Reading a nanobody interface with a DUF551 protein

A histidine flanked by two valines marks the binding site on our target, a DUF551 domain-containing protein from Hyphomicrobiales. Every structure and binding outcome here comes from computational prediction, with nothing measured.

Target sequence: MWNPIASAPSGPNLQLAVFDQDGVHVLVFPCRKEPMGWKNAATGARVDVHPTHWRPWDPDKSDWDPMQNSH

Starting nanobody: EVQLVESGGGLVQAGGSLRLSCAASGSISGYLQMGWYRQAPGKQRVVVASISSEGNTAYSNSVKGRFTISRDNAKNTVYLQMNSLKPEDTAVYYCWLLSNSPGKYWGQGTQVTVSS

In silico complex, binder last:
Amino acid sequence: MWNPIASAPSGPNLQLAVFDQDGVHVLVFPCRKEPMGWKNAATGARVDVHPTHWRPWDPDKSDWDPMQNSH
Amino acid sequence: EVQLVESGGGLVQAGGSLRLSCAASGSISGYLQMGWYRQAPGKQRVVVASISSEGNTAYSNSVKGRFTISRDNAKNTVYLQMNSLKPEDTAVYYCWLLSNSPGKYWGQGTQVTVSS
């Protein structure tokens, strides 16, 4: 259940992913939206990648299905 | 420039174990995450396991409980311990690295074949 990155909210912790021709590349640390990009919400480190999708961060749920996307 | 070198693949009987290694060489600044993908014949490449630079891990449901990802940050190396292997685990396993600059790197892949 992934949302397009353009809809990503500021404020909450998010899980980011990069969808490309090689598959779904999920970032396994919480991220937050910054005015100029993204940061790792756990460490504060800058995340300078080009995410394509987001979902709410859930530290208690580690499973995912990279091949079974929902709308 | 970063190069990723996978090793540890091979032929193994069902129920067996293998340990894959992926060594990253070159200058890595801002390394965020490494992981493993696999691609079985005729199927899409899918993520198997990922580990962040601070040690957070995630696994696909198909391998959870059987595979363990770990890392040695001093060597920029990640490992995939694969236990209780099944024929459906047969695939080319690719190492993957994400850093802030220049983003993503892929290894050449290592073949894992699990026979019944």
């Amino acid at each position: 259940m992934w949302n397009p990155i353009a809809s990503a909210p500021s404020g909450p912790n998010l899980q980011l992913a990069v969808f490309d021709q090689d598959g779904v590349h999920v970032l396994v640390f919480p991220c937050r939206k910054e005015p100029m990009g993204w940061k790792n919400a756990a460490t504060g480190a800058r995340v300078d990648v080009h995410p394509t999708h987001w979902r709410p961060w859930d530290p208690d749920k580690s499973d995912w299905d990279p091949m079974q996307n929902s709308h | 420039e970063v190069q990723l070198v996978e090793s540890g693949g091979g032929l193994v009987q069902a129920g067996g174990s293998l340990r894959l290694s992926c060594a990253a060489s070159g200058s890595i600044s801002g390394y965020l995450q490494m992981g493993w993908y696999r691609q079985a014949p005729g199927k899409q490449r899918v993520v198997v396991a990922s580990i962040s630079s601070e040690g957070n891990t995630a696994y696909s449901n198909s391998v959870k409980g059987r595979f363990t990802i770990s890392r040695d940050n001093a060597k920029n190396t990640v490992y995939l311990q694969m236990n209780s292997l099944k024929p459906e685990d047969t695939a080319v396993y690719y190492c993957w690295l994400l850093s802030n600059s220049p983003g993503k790197y892929w290894g050449q892949g290592t073949q894992v074949t699990v026979s019944s």

That histidine is target H25, and the binder's Y37, W96 and W106 gather around it. Numbering runs sequentially along each chain, without an antibody scheme. Every mutation is in the binder, and each variant is built from and compared with the incumbent, the best design so far.

Q: N56 in CDR2 rests against target V28. Following N56->S, how does predicted binding compare?

A: It is comparable, so the incumbent stays. Serine only grazes V28, suggesting that asparagine's contact adds little.

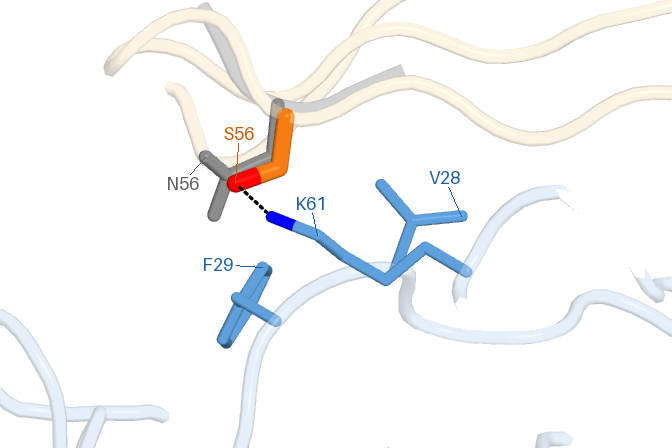
N56->S near target V28 and F29, with the old side chain gray, the new one orange and target residues blue. Each close-up shows one of several predicted models, with close polar atoms joined by dashes; some don't hold up in repeat predictions, and the text doesn't count them.

Q: S99 in CDR3 brushes target V49. What happens to predicted binding with S99->I?

A: It stays put, as does the incumbent. Isoleucine also just brushes V49, so its extra hydrophobic surface apparently goes unused.

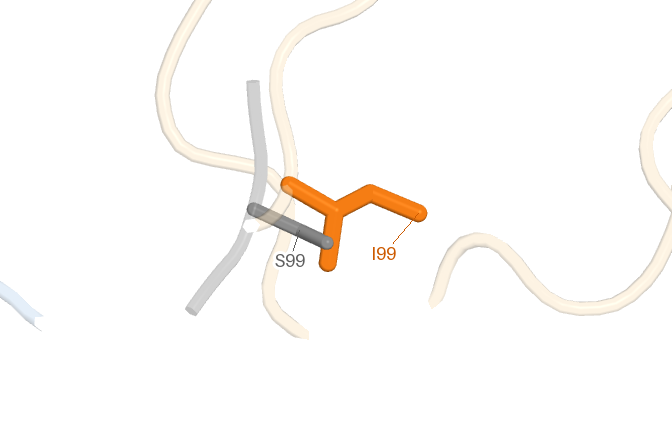
S99->I, with no target residue close enough to draw.

Q: L32 in CDR1 packs against target F29, while I51 in CDR2 grazes target V28. Does predicted binding survive L32->Y with I51->T intact?

A: No, it weakens, and no reliable complex emerges. Tyrosine may crowd the interface, or polar threonine may unsettle the nanobody's core.

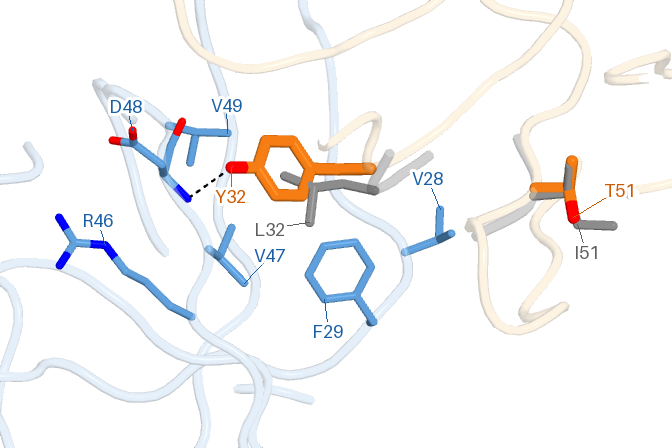
L32->Y and I51->T near target V28, F29 and V47.

Q: In CDR3, N100 hydrogen-bonds to the backbone of target R46 and D48, and K104 forms a salt bridge with target D20. What is the predicted effect of N100->S with K104->E?

A: Decline, and a large one, leaving the binding geometry uncertain. Serine may be too short for those bonds, and glutamate could repel D20, but their effects cannot be separated.

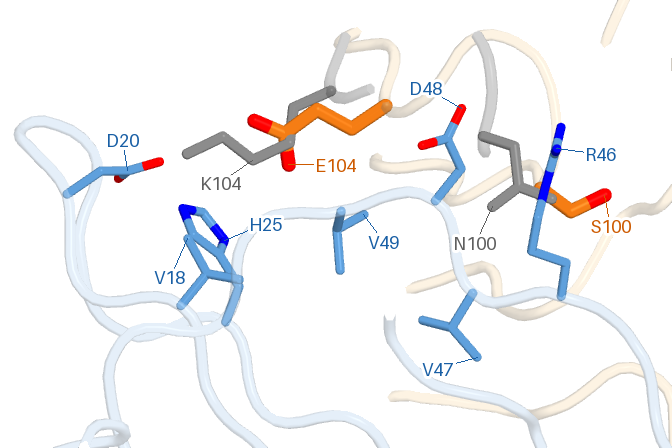
N100->S and K104->E near target D20, R46 and D48.

Q: Following L32->P, at the leucine against target F29, how does the variant compare?

A: It is predicted to bind worse, with no dependable placement. Proline offers less reach and restricts the backbone, either of which could spoil the fit.

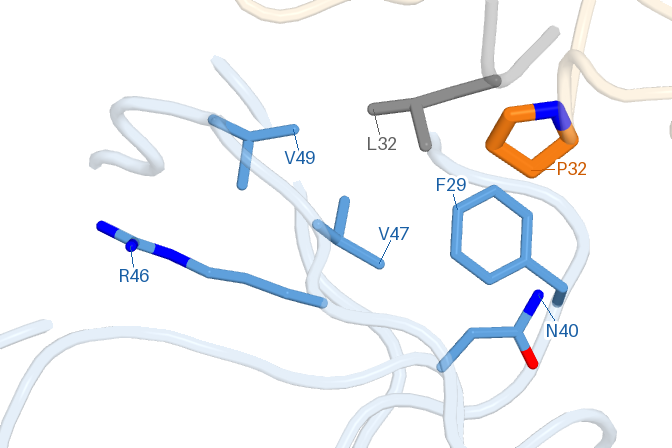
L32->P near target F29 and V47.

Q: Suppose L32->R replaces that partner of target F29, while I51->V shortens the residue grazing target V28. What happens to predicted binding?

A: It decreases sharply, and the model cannot settle on an arrangement. A charge among hydrophobic side chains is a plausible cause, though I51->V may contribute.

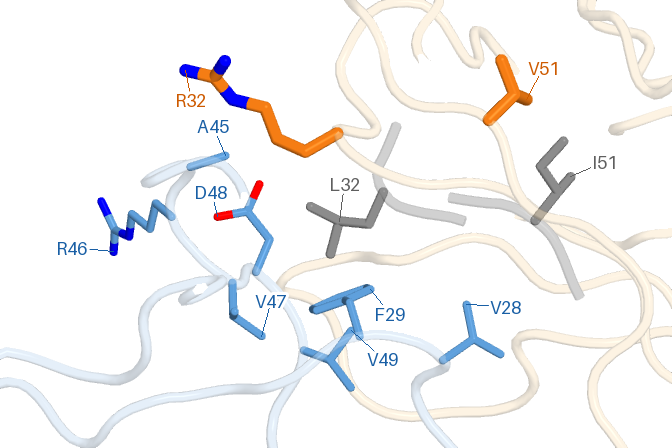
L32->R and I51->V near target V28, F29 and V47.

Q: Does predicted binding survive N56->R intact, given asparagine's contact with target V28?

A: Yes, and it improves, making this the incumbent. Arginine reaches target F29, P30 and W57. Its long chain and flat charged tip probably suit these rings, which the shorter asparagine and serine do not pack against.

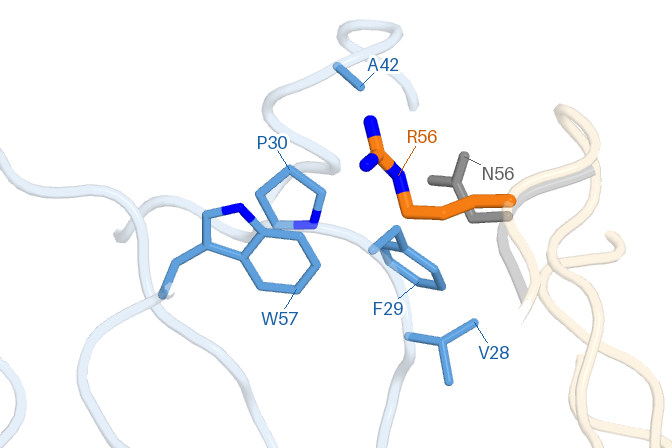
N56->R near target F29, P30 and W57.

Q: S101 in CDR3 has no lasting target contact, and K104 pairs with target D20. What word describes the predicted effect of S101->A with K104->M?

A: Improvement, and both mutations join R56 in the incumbent. A101's backbone hydrogen-bonds to that of target D48, while M104 trades the salt bridge for packing against target V18 and H25. Either change could be responsible, but the bridge appears dispensable.

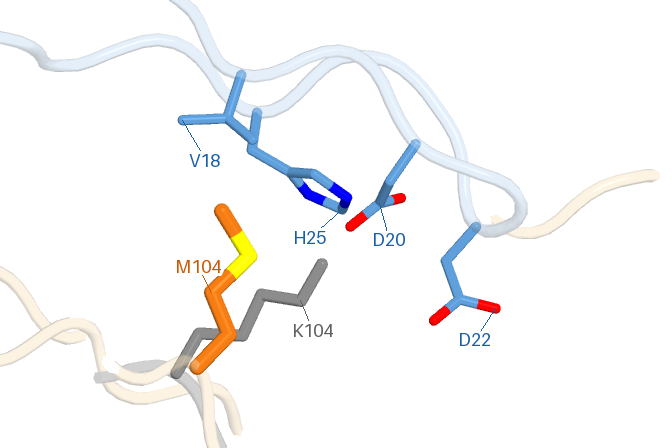
K104->M near target V18, D20 and H25.

Q: In CDR2, T57 makes no regular contact, while A58 sits against target V28, P66 and M67. Following T57->I with A58->G, how does predicted binding compare?

A: It is worse. I57 finds no partner, G58 only skims target V28 and W64, and binder S50 loses V28. Thinner packing may matter, though isoleucine could also be at fault.

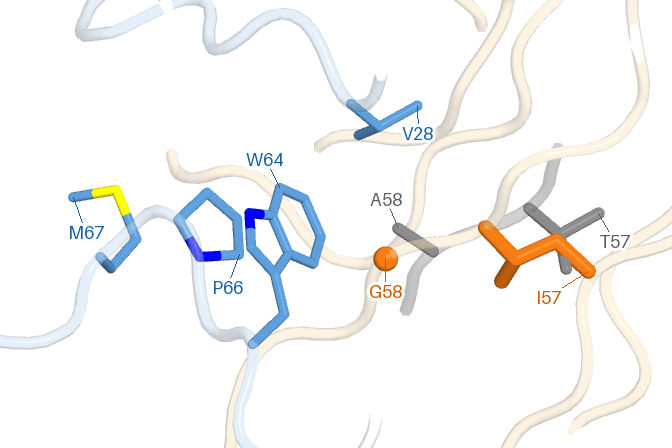
A58->G and T57->I, with target V28, P66 and M67.

Q: Neither T57 nor CDR3's G103 steadily touches the target. What happens to predicted binding with T57->I and G103->S?

A: It decreases. I57 grazes target S62, S103 stays unengaged, and binder V47 and A58 lose target M67. The cost may therefore be indirect.

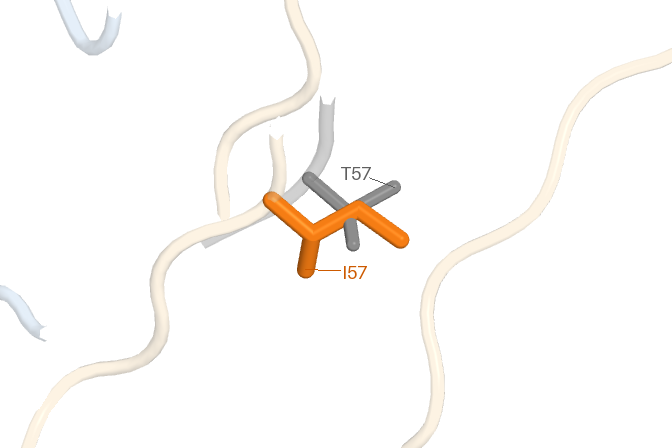
T57->I, with no target residue near enough to show.

Q: E54 in CDR2 hydrogen-bonds to target N40, and P102 in CDR3 packs against target V49 and H50. Does predicted binding survive E54->Q with P102->E intact?

A: No, it weakens greatly, with no trustworthy complex. Glutamine can still form hydrogen bonds, so losing proline's rigidity is a tempting explanation, but neither mutation is tested alone.

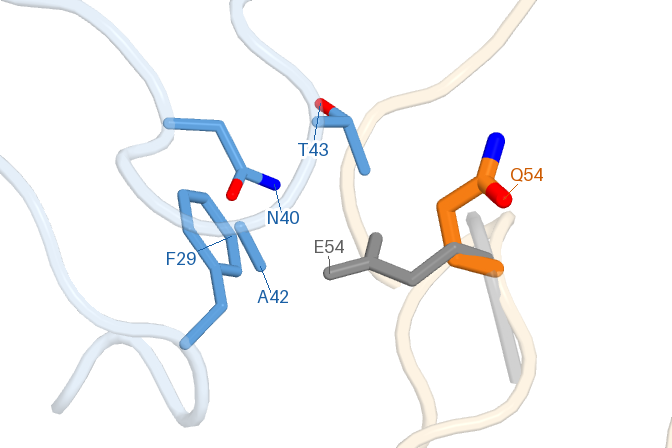
E54->Q near target N40 and T43, with the variant laid onto the earlier design's pose.

Q: S52 in CDR2 touches target F29, and N100 holds the backbone of target R46 and D48. What is predicted for S52->V with N100->Y?

A: Decline, a steep one. The binder shifts, with V52 against target V28 and F29 and Y100 against target A45 and R46. Position 100's hydrogen bonds vanish, as does E54's bond to target N40, and the new packing apparently cannot compensate.

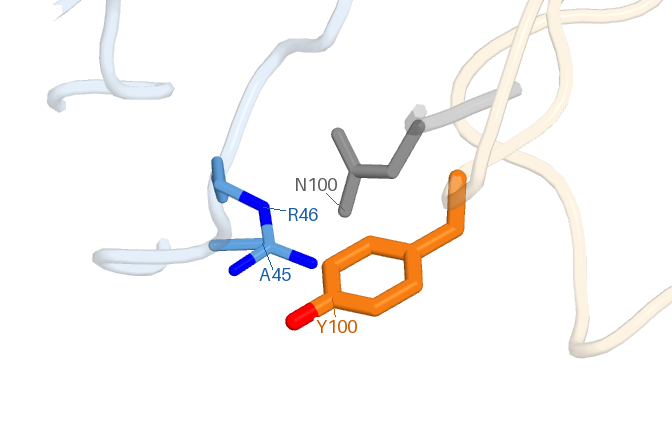
N100->Y near target A45 and R46, with the old binder laid onto the new pose.

Q: L32 now lies against both F29 and V47 of the target. Following L32->W, how does the variant compare?

A: It is predicted to bind far worse, and its placement is unreliable. Tryptophan is probably too bulky for a space that seems to fit leucine closely.

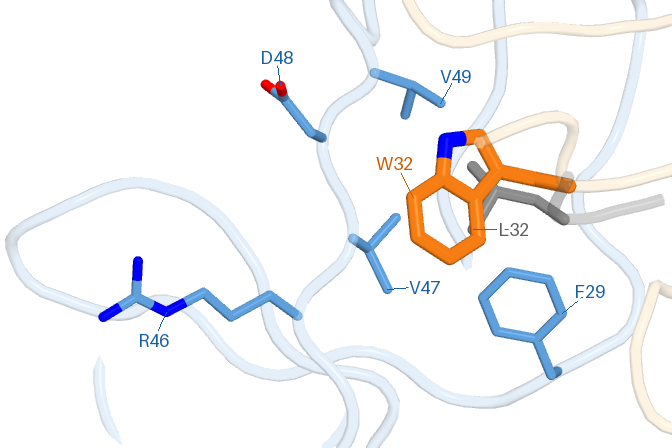
L32->W near target F29, V47 and V49.

Q: Y31 in CDR1 has no consistent target contact. What happens to predicted binding when Y31->F removes its hydroxyl?

A: It decreases. F31 is equally unengaged, and although packing rearranges around target M67, the contacts give no clear explanation.

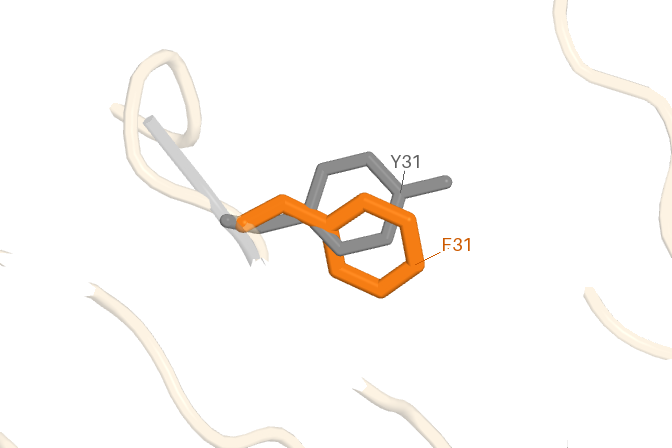
Y31->F, with no target residue within drawing range.

Q: In CDR3, L98 meets target L27 and V49, and P102 meets target V49 and H50. Does predicted binding survive L98->V with P102->Q intact?

A: No, it weakens severely, leaving no credible arrangement. Shortening leucine and removing proline could each loosen the loop's hold around V49.

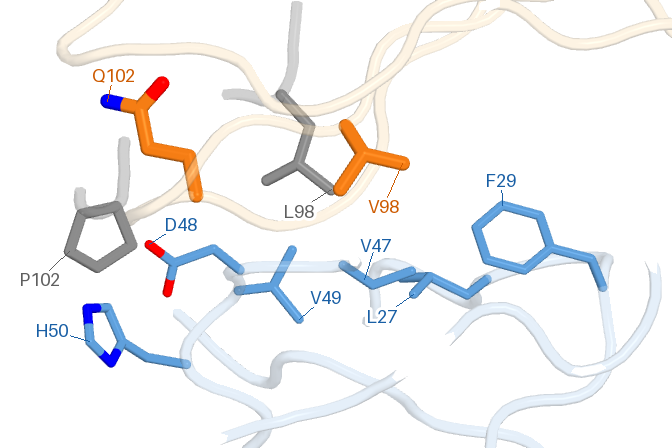
L98->V and P102->Q near target L27, V49 and H50.

Q: S50 in CDR2 touches target V28, and A58 touches target V28, P66 and M67. What word sums up the predicted effect of S50->L with A58->G?

A: Improvement, and the incumbent takes both. L50 spans V28 and M67, which G58 only brushes. Leucine plausibly fills room that glycine frees, which would explain why A58->G fares differently here than alongside T57->I.

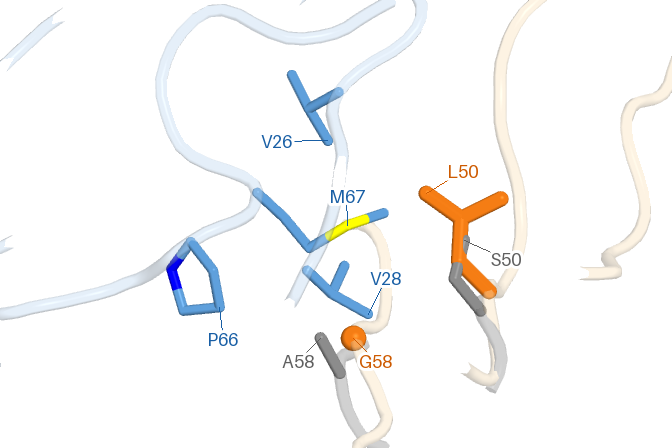
S50->L and A58->G near target V28 and M67.

Q: G103 still has no steady partner. Following G103->S alone, how does predicted binding compare?

A: It is comparable, and the incumbent stands. Serine gains no lasting contact. This points to T57->I as the liability in their earlier pairing, although the background has since changed.

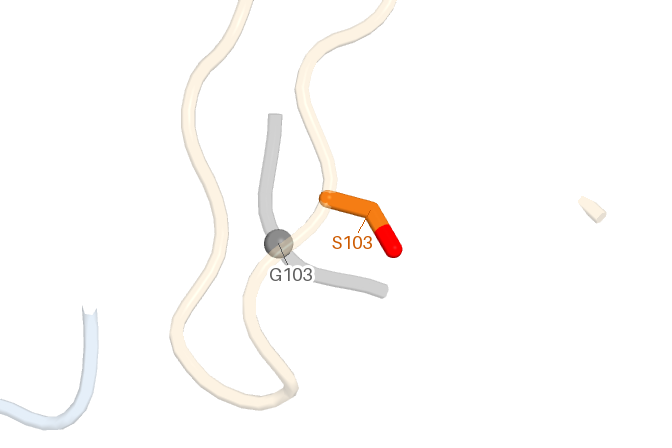
G103->S, with no target residue close enough to appear.

Q: L50 packs against target V28 and M67, while G58 skims both. What happens to predicted binding with L50->S and G58->L?

A: It decreases sharply. The binder shifts, S50 only grazes V28, and L58 meets V28 and target D63, so neither covers M67. Where the leucine sits seems to matter more than simply having one.

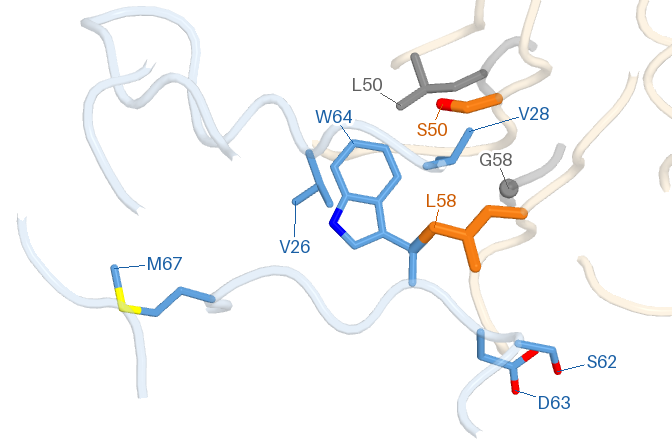
G58->L and L50->S near target V28, D63 and M67.

The best design carries S50->L, N56->R, A58->G, S101->A and K104->M. It is predicted to bind far better than the starting nanobody, with a confidently modelled interface.

Final nanobody: EVQLVESGGGLVQAGGSLRLSCAASGSISGYLQMGWYRQAPGKQRVVVALISSEGRTGYSNSVKGRFTISRDNAKNTVYLQMNSLKPEDTAVYYCWLLSNAPGMYWGQGTQVTVSS

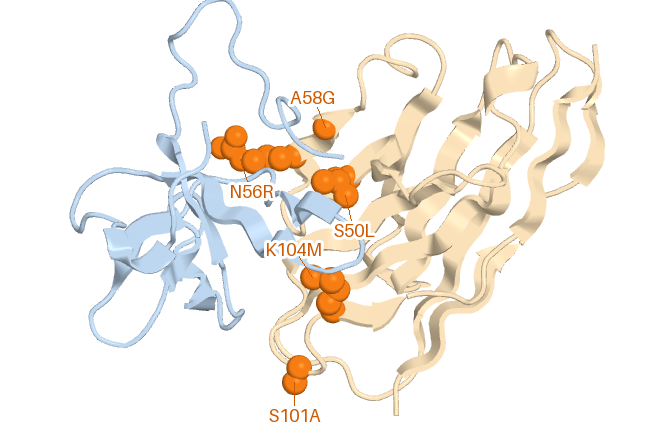
The final complex, with the target pale blue, the binder pale orange and side chains that differ from the start as orange spheres.

For this target, the predictions favor closely fitted hydrophobic side chains. On the binder, that means leucine at 32 against target F29 and V47, leucine at 98 against target L27 and V49, and leucine at 50, paired with glycine at 58, across target V28 and M67. A long arginine at 56 suits the patch around target F29 and P30. Methionine at 104, tested with alanine at 101, joins the aromatic binder residues Y37, W96 and W106 around target H25.

The favored design also keeps its polar anchors: Q33 to the backbone of target V26 and V28, N100 to that of target R46 and D48, and E54 to target N40. The predictions discourage proline or tryptophan at 32, phenylalanine at 31, and moving the leucine from 50 to 58. More tentatively, because these changes come only in pairs, they argue against isoleucine at 57, glutamate at 104, and replacing N100 or P102.